Interviewer: The target is a bacterial DUF2442 domain-containing protein: MIVPKIKTAVVADQNTLVITFDNGEVKQYNISRLLTNEVFSPLKNQAFFKNVKVEPGGYAVYWNDMIDISEYELWKNGISDNSLNA

The starting nanobody, numbered sequentially along its chain, is: QLQLVESGGGLVQAGGSLRLSCTASGRTGYMGWFRQGPGKEREFVARIRWSGGSTYYADSVKGRFTISRDNAKNTLYLQMNSLKSEDTAVYYCAANNPGLFRGEGDIDSWGKGTRVTVSS

This is the structural model for those sequences.
């Protein structure tokens, strides 16, 4: 099973990432359930959350060297964007 | 339930090297190593993100330990060089998805541990 790599990542609202994959698919990923985990609690800060970056090669989105989310998670648990005609 | 099986522990002289292995029964996002020395709490050692191979190390092991993986075998490695008596511990393989290892409360699966003893 091939998981596509991340092309772009932007913040859509307080807790939502919009991820474009290199196969053209777009998915939304809500981080609310992660915010109860101490590792991810810094993402409650909106300025920090908005500063998300895509790792070269598209393997993850990240905020610093300790906080990232793999393309595997974003693909597996992301929800398709209804605004895209598949 | 993800199963993790460690191997490679043993007795080694200070300054020596040892390589630990951990085989996982399935796919995970992150794997890493913790250790618990005599009379101490379990502490983070190193982790690797399966995709892309991003690594992170505790300060006490940087430059001496190297974490790596073999995706085809679902196997995690810890190469331990320049071992010190302070490295004596039971080493535990750990897995988590999603996220970064930060503390024991964030871990989905633990191995049984493999003992490393560093003699002077």
């Amino acid at each position: 099973m091939i998981v596509p790599k991340i092309k772009t990542a932007v913040v859509a609202d307080q807790n939502t990432l919009v991820i474009t994959f290199d196969n053209g698919e777009v998915k939304q990923y809500n981080i609310s359930r992660l915010l109860t985990n101490e590792v991810f609690s810094p993402l409650k800060n909106q300025a920090f959350f908005k500063n998300v970056k895509v790792e070269p090669g598209g393997y993850a989105v990240y905020w610093n060297d300790m906080i990232d989310i793999s393309e595997y998670e974003l693909w597996k648990n992301g929800i398709s964007d209804n605004s895209l005609n598949a | 339930q993800l199963q993790l099986v460690e191997s490679g522990g043993g007795l080694v002289q200070a300054g020596g090297s040892l390589r630990l292995s951990c085989t996982a029964s399935g796919r995970t996002g992150y794997m890493g190593w913790f250790r618990q020395g005599p009379g101490k709490e379990r502490e983070f050692v190193a982790r690797i993100r399966w995709s892309g191979g991003s690594t992170y190390y505790a300060d006490s092991v940087k430059g001496r330990f190297t974490i790596s993986r073999d995706n085809a075998k679902n196997t995690l490695y810890l190469q331990m060089n320049s071992l010190k008596s302070e490295d004596t511990a039971v080493y535990y393989c750990a897995a988590n998805n999603p996220g970064l290892f930060r503390g024991e409360g964030d871990i989905d699966s633990w191995g049984k541990g493999t003992r490393v003893t560093v003699s002077s």

Designer: All structures and effects on binding here are computed, based on a model's assessment of the interface, rather than measured.

Interviewer: What does G29S in the binder do?

Designer: It leaves predicted binding about the same. Serine adds a hydrogen bond to target S70 where glycine has no steady contact, and binder D106 settles against target N37, but the starting design stays.

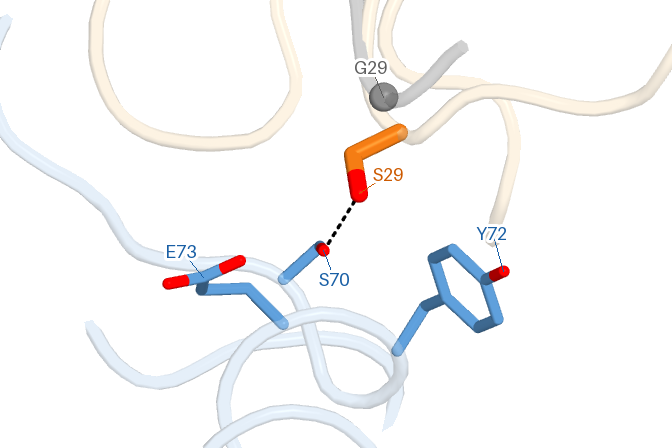
G29S is shown with the old residue in gray, the new one in orange, and target S70, Y72 and E73 in blue. In every panel, a dashed line is a polar contact in that particular model; the discussion ignores those that don't recur across predictions.

Interviewer: What about P98I, L100G and R102Q?

Designer: Together they are expected to help, and this becomes the best design so far. Isoleucine keeps proline's contacts with target L34 and E73. Binder positions 100 and 102 both leave target M66: glycine grazes N37, V39 and F40, while glutamine rests on V39. The loop may fit more easily, though no single substitution can take the credit.

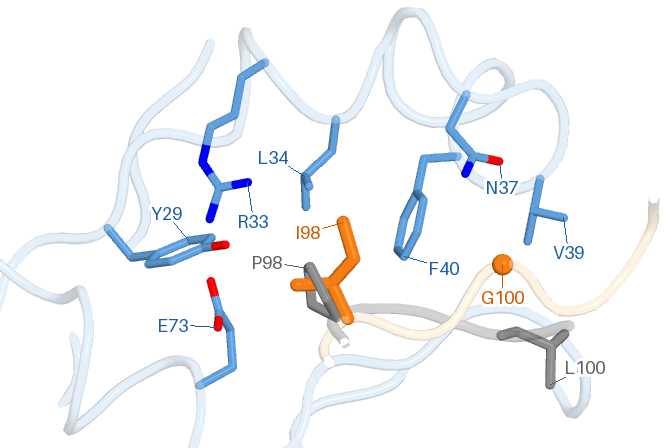
P98I and L100G are shown with target L34, N37, V39, F40 and E73.

Interviewer: On that design, how do R27F, R49H and S54V fare?

Designer: This variant is a far poorer predicted binder, with no reliable placement on the target. Binder R27 had rested on target Y72, and S54 had skimmed E55 and D68. R49 had formed salt bridges with both acids, which a shorter, mostly neutral histidine probably cannot replace.

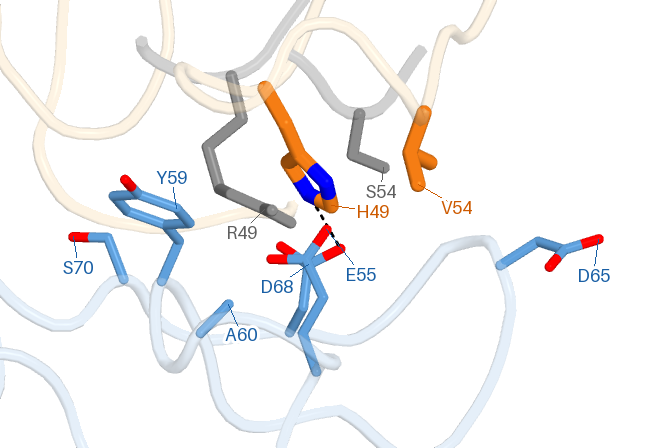
R49H and S54V are shown with target E55, A60, D68 and S70.

Interviewer: And Y56N, I98N and G100Y?

Designer: They are predicted to destabilize the complex greatly, leaving its arrangement uncertain. Small polar asparagines replace binder Y56, which lay against target D65 and M66, and I98, which lay against L34 and E73. Lost packing or crowding by the new tyrosine could be responsible.

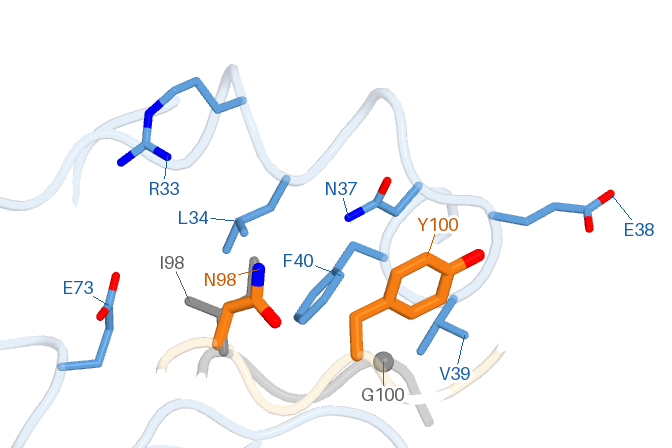
I98N and G100Y are shown with target L34, N37, V39, F40 and E73.

Interviewer: What happens with W50R alone?

Designer: It is expected to hurt this design badly. The tryptophan has no steady target contact and the variant cannot be placed reliably, so the contacts offer no explanation.

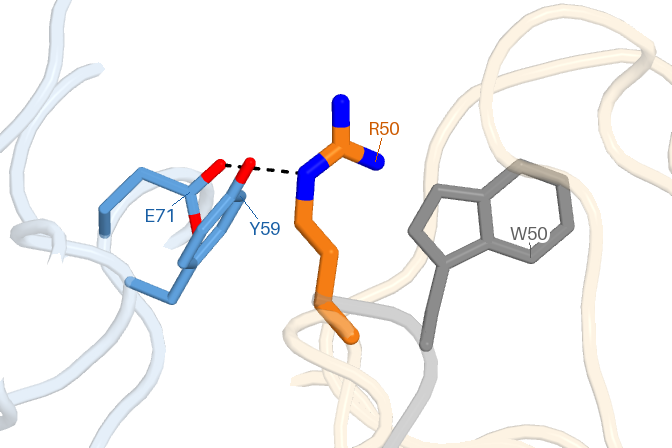
W50R is shown with target Y59 and E71.

Interviewer: How about R49K?

Designer: That gives a far poorer predicted binder, without a dependable bound structure. Binder R49 had bridged target E55 and D68 while lying against A60 and S70. Lysine keeps the charge, so arginine's reach and broad hydrogen-bonding tip seem to matter.

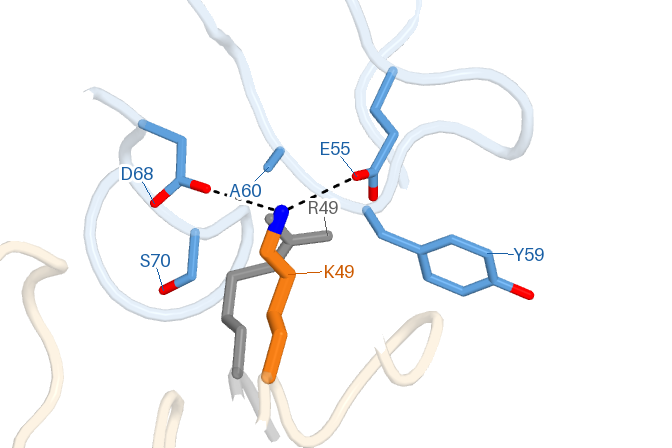
R49K is shown with target E55, A60, D68 and S70.

Interviewer: What does G99D do?

Designer: It is expected to hurt, and the binder's position becomes uncertain. Glycine had only brushed target F40. Aspartate may be unwelcome beside that hydrophobic ring, or the loop may need glycine's flexibility.

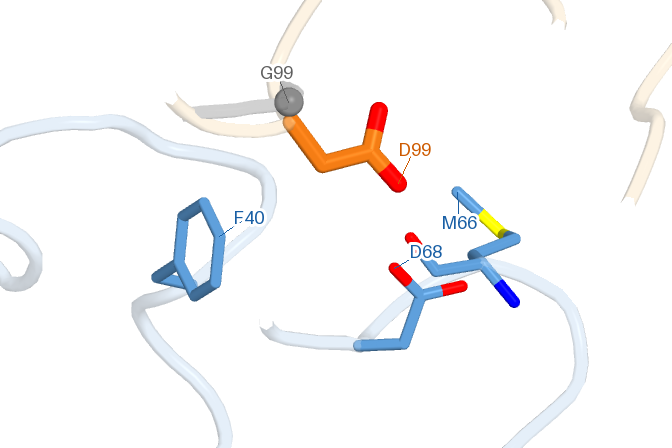
G99D is shown with target F40, M66 and D68.

Interviewer: And R27W, R47F and R49F?

Designer: These are predicted to destabilize the complex severely, and no clear binding mode emerges. Binder R27 had touched target Y72, R47 had held D68 and the D65 backbone, and R49 had paired with E55 and D68. Aromatic rings cannot form those salt bridges, a likely cause.

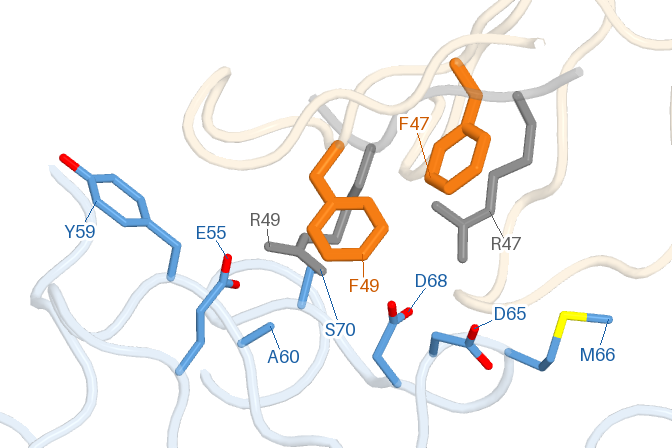
R49F and R47F are shown with target E55, D65 and D68.

Interviewer: What about R47Y, S51G, S54T and F101Q?

Designer: The variant is a poorer predicted binder. Tyrosine loses arginine's bonds to target D65 and D68, and glycine gives up serine's hydrogen bond to E71 and packing against Y59. Position 101 trades a faint contact with target V39 for one with N37. Gains elsewhere apparently cannot compensate, including hydrogen bonds from binder T54 to target E55 and from binder R27 to target Y72.

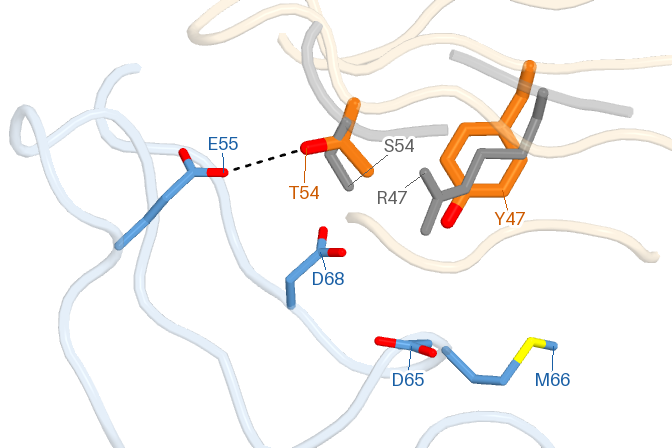
R47Y and S54T are shown with target E55, D65, M66 and D68.

Interviewer: How do S51N, S54D, I98V and G100Q fare?

Designer: They are expected to hurt a great deal, with no trustworthy placement. Aspartate puts negative charge where binder S54 had skimmed target E55 and D68, suggesting repulsion. Binder S51's bond to target E71 and I98's packing against L34 may also suffer.

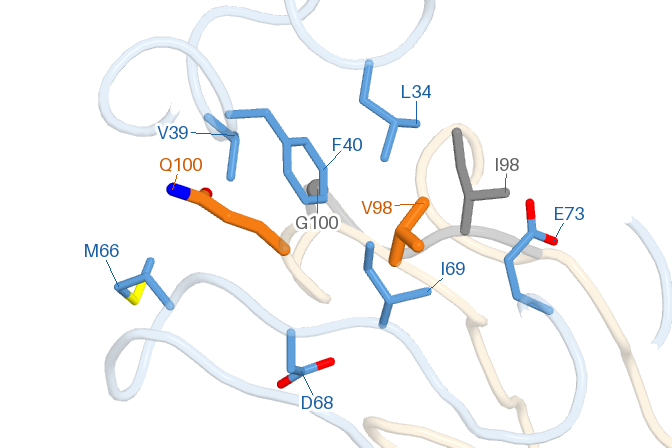
I98V and G100Q are shown with target L34, V39, F40 and E73.

Interviewer: And G52L, G100V and D106F?

Designer: The result is a much poorer predicted binder whose contacts cannot be read reliably. Phenylalanine cannot make binder D106's side-chain hydrogen bonds, and D106 had bonded to target N37. The glycines had grazed the target, G52 at E55 and Y59 and G100 around V39, where branched side chains might not fit.

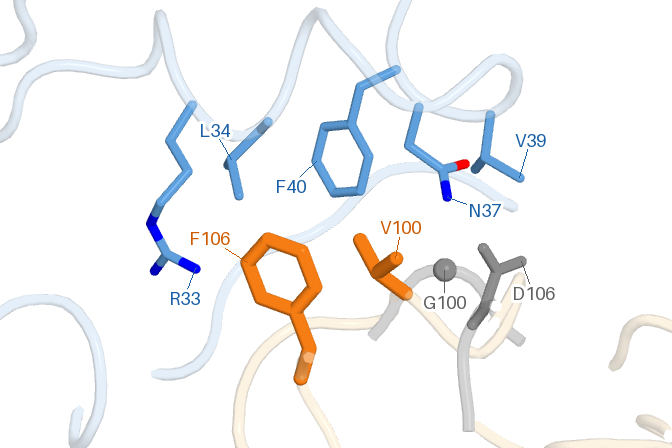
G100V and D106F are shown with target L34, N37, V39 and F40.

Interviewer: What comes of S51R, G52E, Y56M and G99N?

Designer: They are predicted to destabilize the complex sharply, leaving its geometry unresolved. The binder loses the serine that bonded to target E71, the ring that covered D65 and M66, and two flexible glycines. Any of these could contribute.

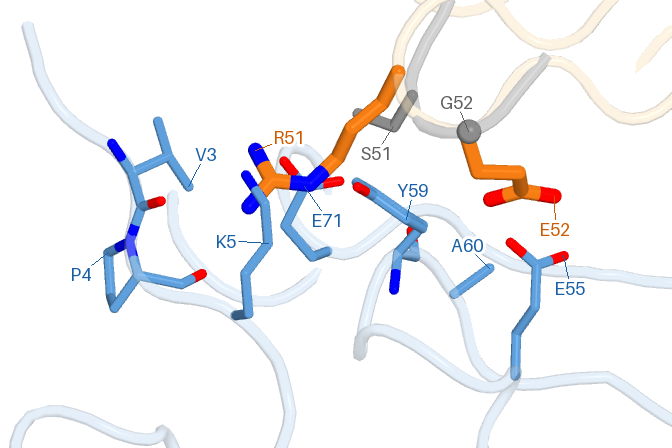
S51R and G52E are shown with target E55, Y59 and E71, the variant laid onto the earlier design's pose.

Interviewer: What about R49S, G52A and G99N?

Designer: This set is expected to hurt severely, and the binder finds no convincing position. Serine cannot reproduce R49's salt bridges to target E55 and D68. That fits the R49K result, although replacing the glycines near target Y59 and F40 may add to the damage.

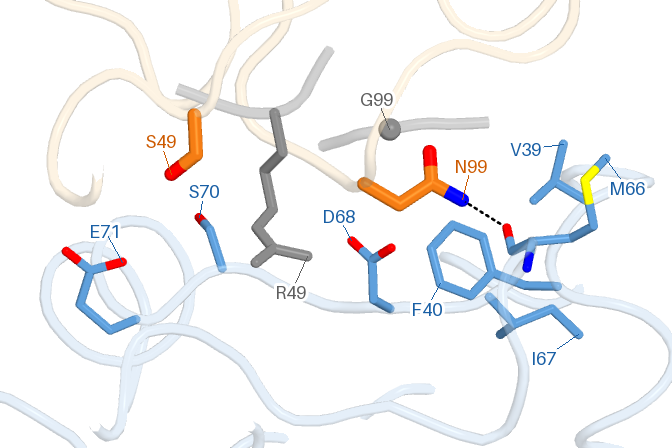
R49S and G99N are shown with target F40, D68 and S70.

Interviewer: What does G29S do on the best design so far?

Designer: Here it is predicted to stabilize the complex, and it is carried forward. Where glycine had no steady contact, serine lightly touches target S70 and Y72, and binder Y30 gains packing against S70. The same substitution made little difference at the start, so its value may depend on the changes at binder positions 98, 100 and 102.

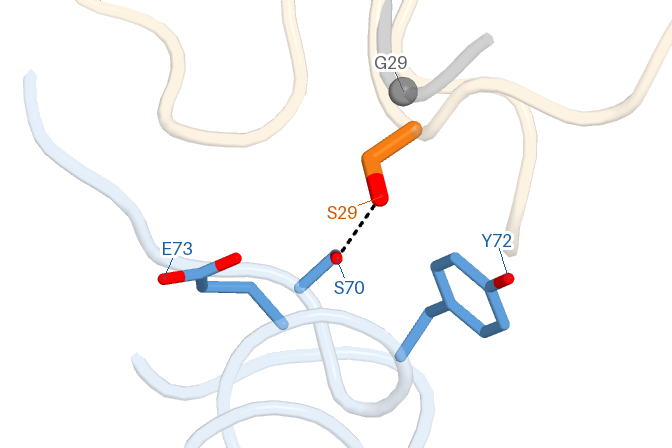
G29S is shown with target S70, Y72 and E73.

Interviewer: From there, how do N97D, G103T and E104S fare?

Designer: They make a poorer predicted binder. Binder N97 had skimmed target S70, Y72 and E73, whereas aspartate forms a salt bridge with K76. Threonine loses glycine's light contacts with target N37 and V39, and position 104 has no steady partner either way. These contacts do not clearly explain the decline.

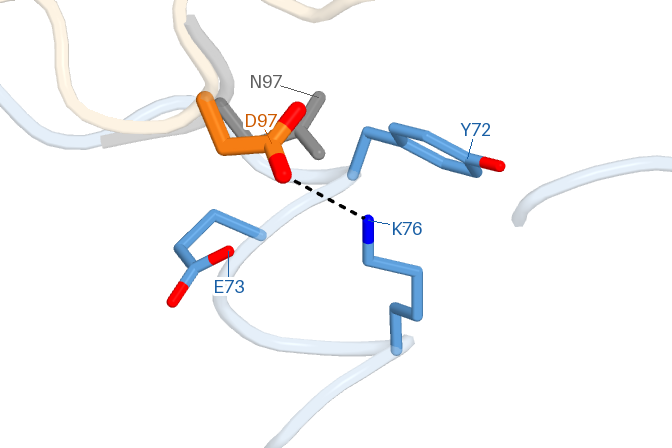
N97D is shown with target Y72, E73 and K76.

Interviewer: And S51I, N97T, I98L and G103A?

Designer: They are expected to hurt greatly. Binder T97 and L98 gain backbone hydrogen bonds with target S70 and packing against Y72 and F40, respectively. However, I51 keeps target Y59 but loses the E71 hydrogen bond, and A103 no longer grazes N37 and V39. Both variants replacing binder G103 decline, hinting that glycine suits this loop, but neither isolates it.

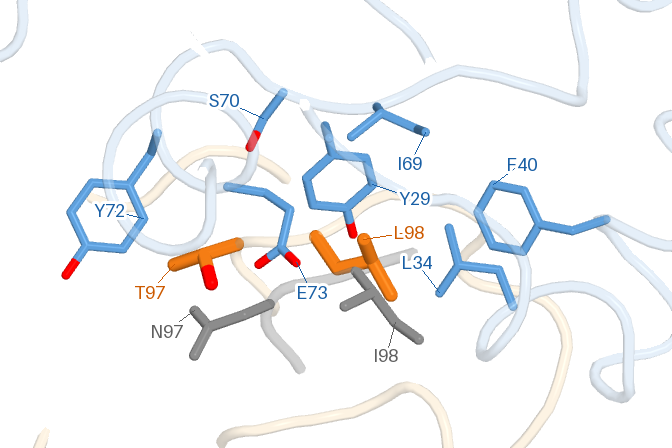
I98L and N97T are shown with target L34, F40, S70, Y72 and E73.

Interviewer: What does Y56K do?

Designer: It is predicted to destabilize the complex strongly. Lysine still lies against target M66 but loses tyrosine's contact with D65, while binder I98 gains contact with target F40. This patch seems to prefer a broad ring to a flexible positive chain, even beside an acid.

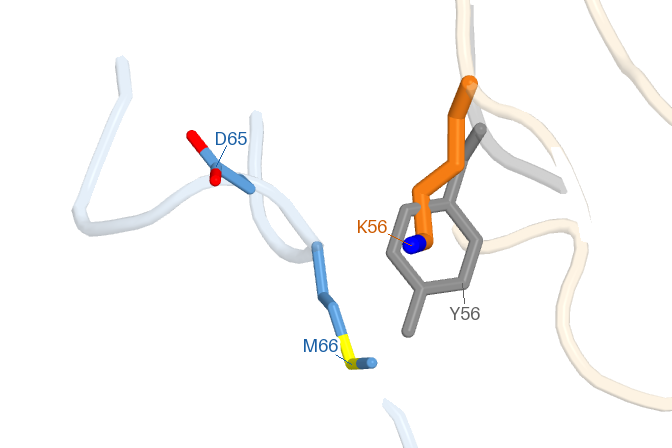
Y56K is shown with target D65 and M66.

Interviewer: How about R27N, G99T, G100E and G103S?

Designer: That variant is a far poorer predicted binder, with no reliable bound arrangement. Binder R27 had no steady contact here, but all three glycines lay by target N37, with G100 making a backbone hydrogen bond to it. Adding side chains may restrict the loop's shape.

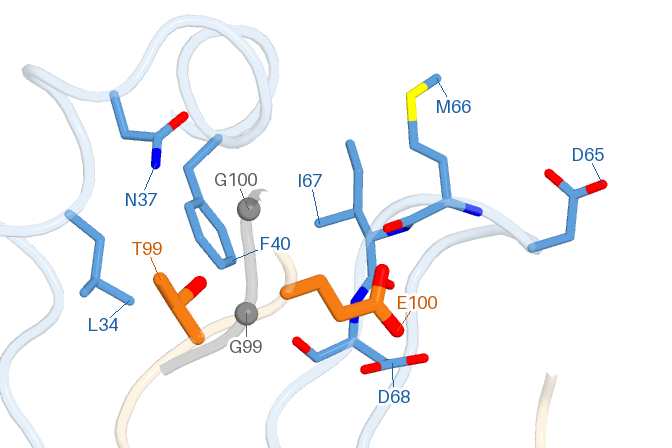
G100E and G99T are shown with target N37, F40 and D68, the variant laid onto the earlier design's pose.

Interviewer: And W50R, E104S, G105S and D106N?

Designer: Together they are expected to help, and all are kept. Binder R50 rests on target Y59, where tryptophan had no steady contact. N106 turns a light touch on target N37 into a hydrogen bond, S105 loses glycine's backbone bond to it, and position 104 still has no steady partner.

Elsewhere, binder R27 gains a salt bridge with target E71, though near the like-charged K5. Binder S51 loses its bond to E71, and I98 leaves target L34. W50R alone was strongly unfavorable on an earlier design, so context seems to matter. Removing two negative charges may also suit this acidic site.

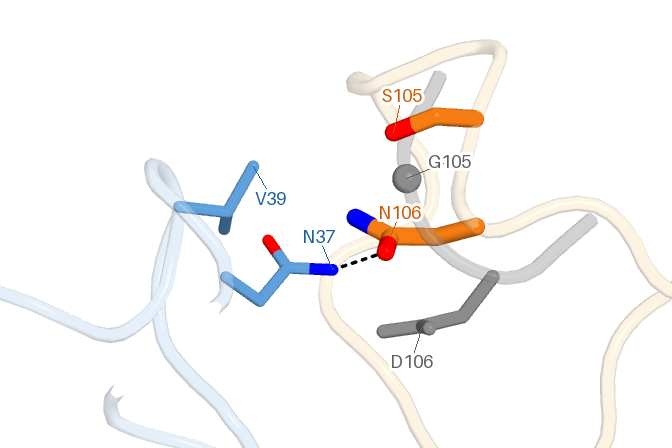
D106N and G105S are shown with target N37 and V39, the old binder laid onto the new pose.

Interviewer: Which design is best overall?

Designer: That last variant, a far better predicted binder than the start, with a confidently modelled interface. It carries G29S, W50R, P98I, L100G, R102Q, E104S, G105S and D106N: QLQLVESGGGLVQAGGSLRLSCTASGRTSYMGWFRQGPGKEREFVARIRRSGGSTYYADSVKGRFTISRDNAKNTLYLQMNSLKSEDTAVYYCAANNIGGFQGSSNIDSWGKGTRVTVSS

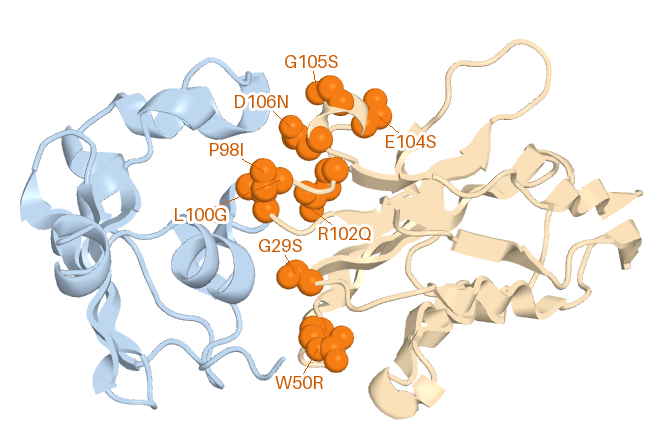
The whole final complex is shown with the target in pale blue, the binder in pale orange, and side chains that differ from the start as orange spheres.

Interviewer: What does this target want from a binder?

Designer: The predictions favor arginines facing its acids: binder R49 between target E55 and D68, where even lysine falls short, and R47 against D68 and the D65 backbone. Binder Y30 and S54 support them with hydrogen bonds to D68 and E55, respectively. An aromatic Y56 suits target D65 and M66.

Around that core, the favored design has a small serine at 29, with R50 and S51 against target Y59 and R27 paired with E71. Its long loop makes backbone hydrogen bonds from N97 and hydrophobic I98 to target S70, and from G100 to D68. Neutral polar Q102 and N106 bond to the target's D65 backbone and N37, respectively.

The predictions argue against replacing binder R49, putting lysine at 56 or putting aspartate at 99. Keeping R47 and the glycines at 52, 100 and 103 also looks prudent, though that evidence comes only from combined substitutions.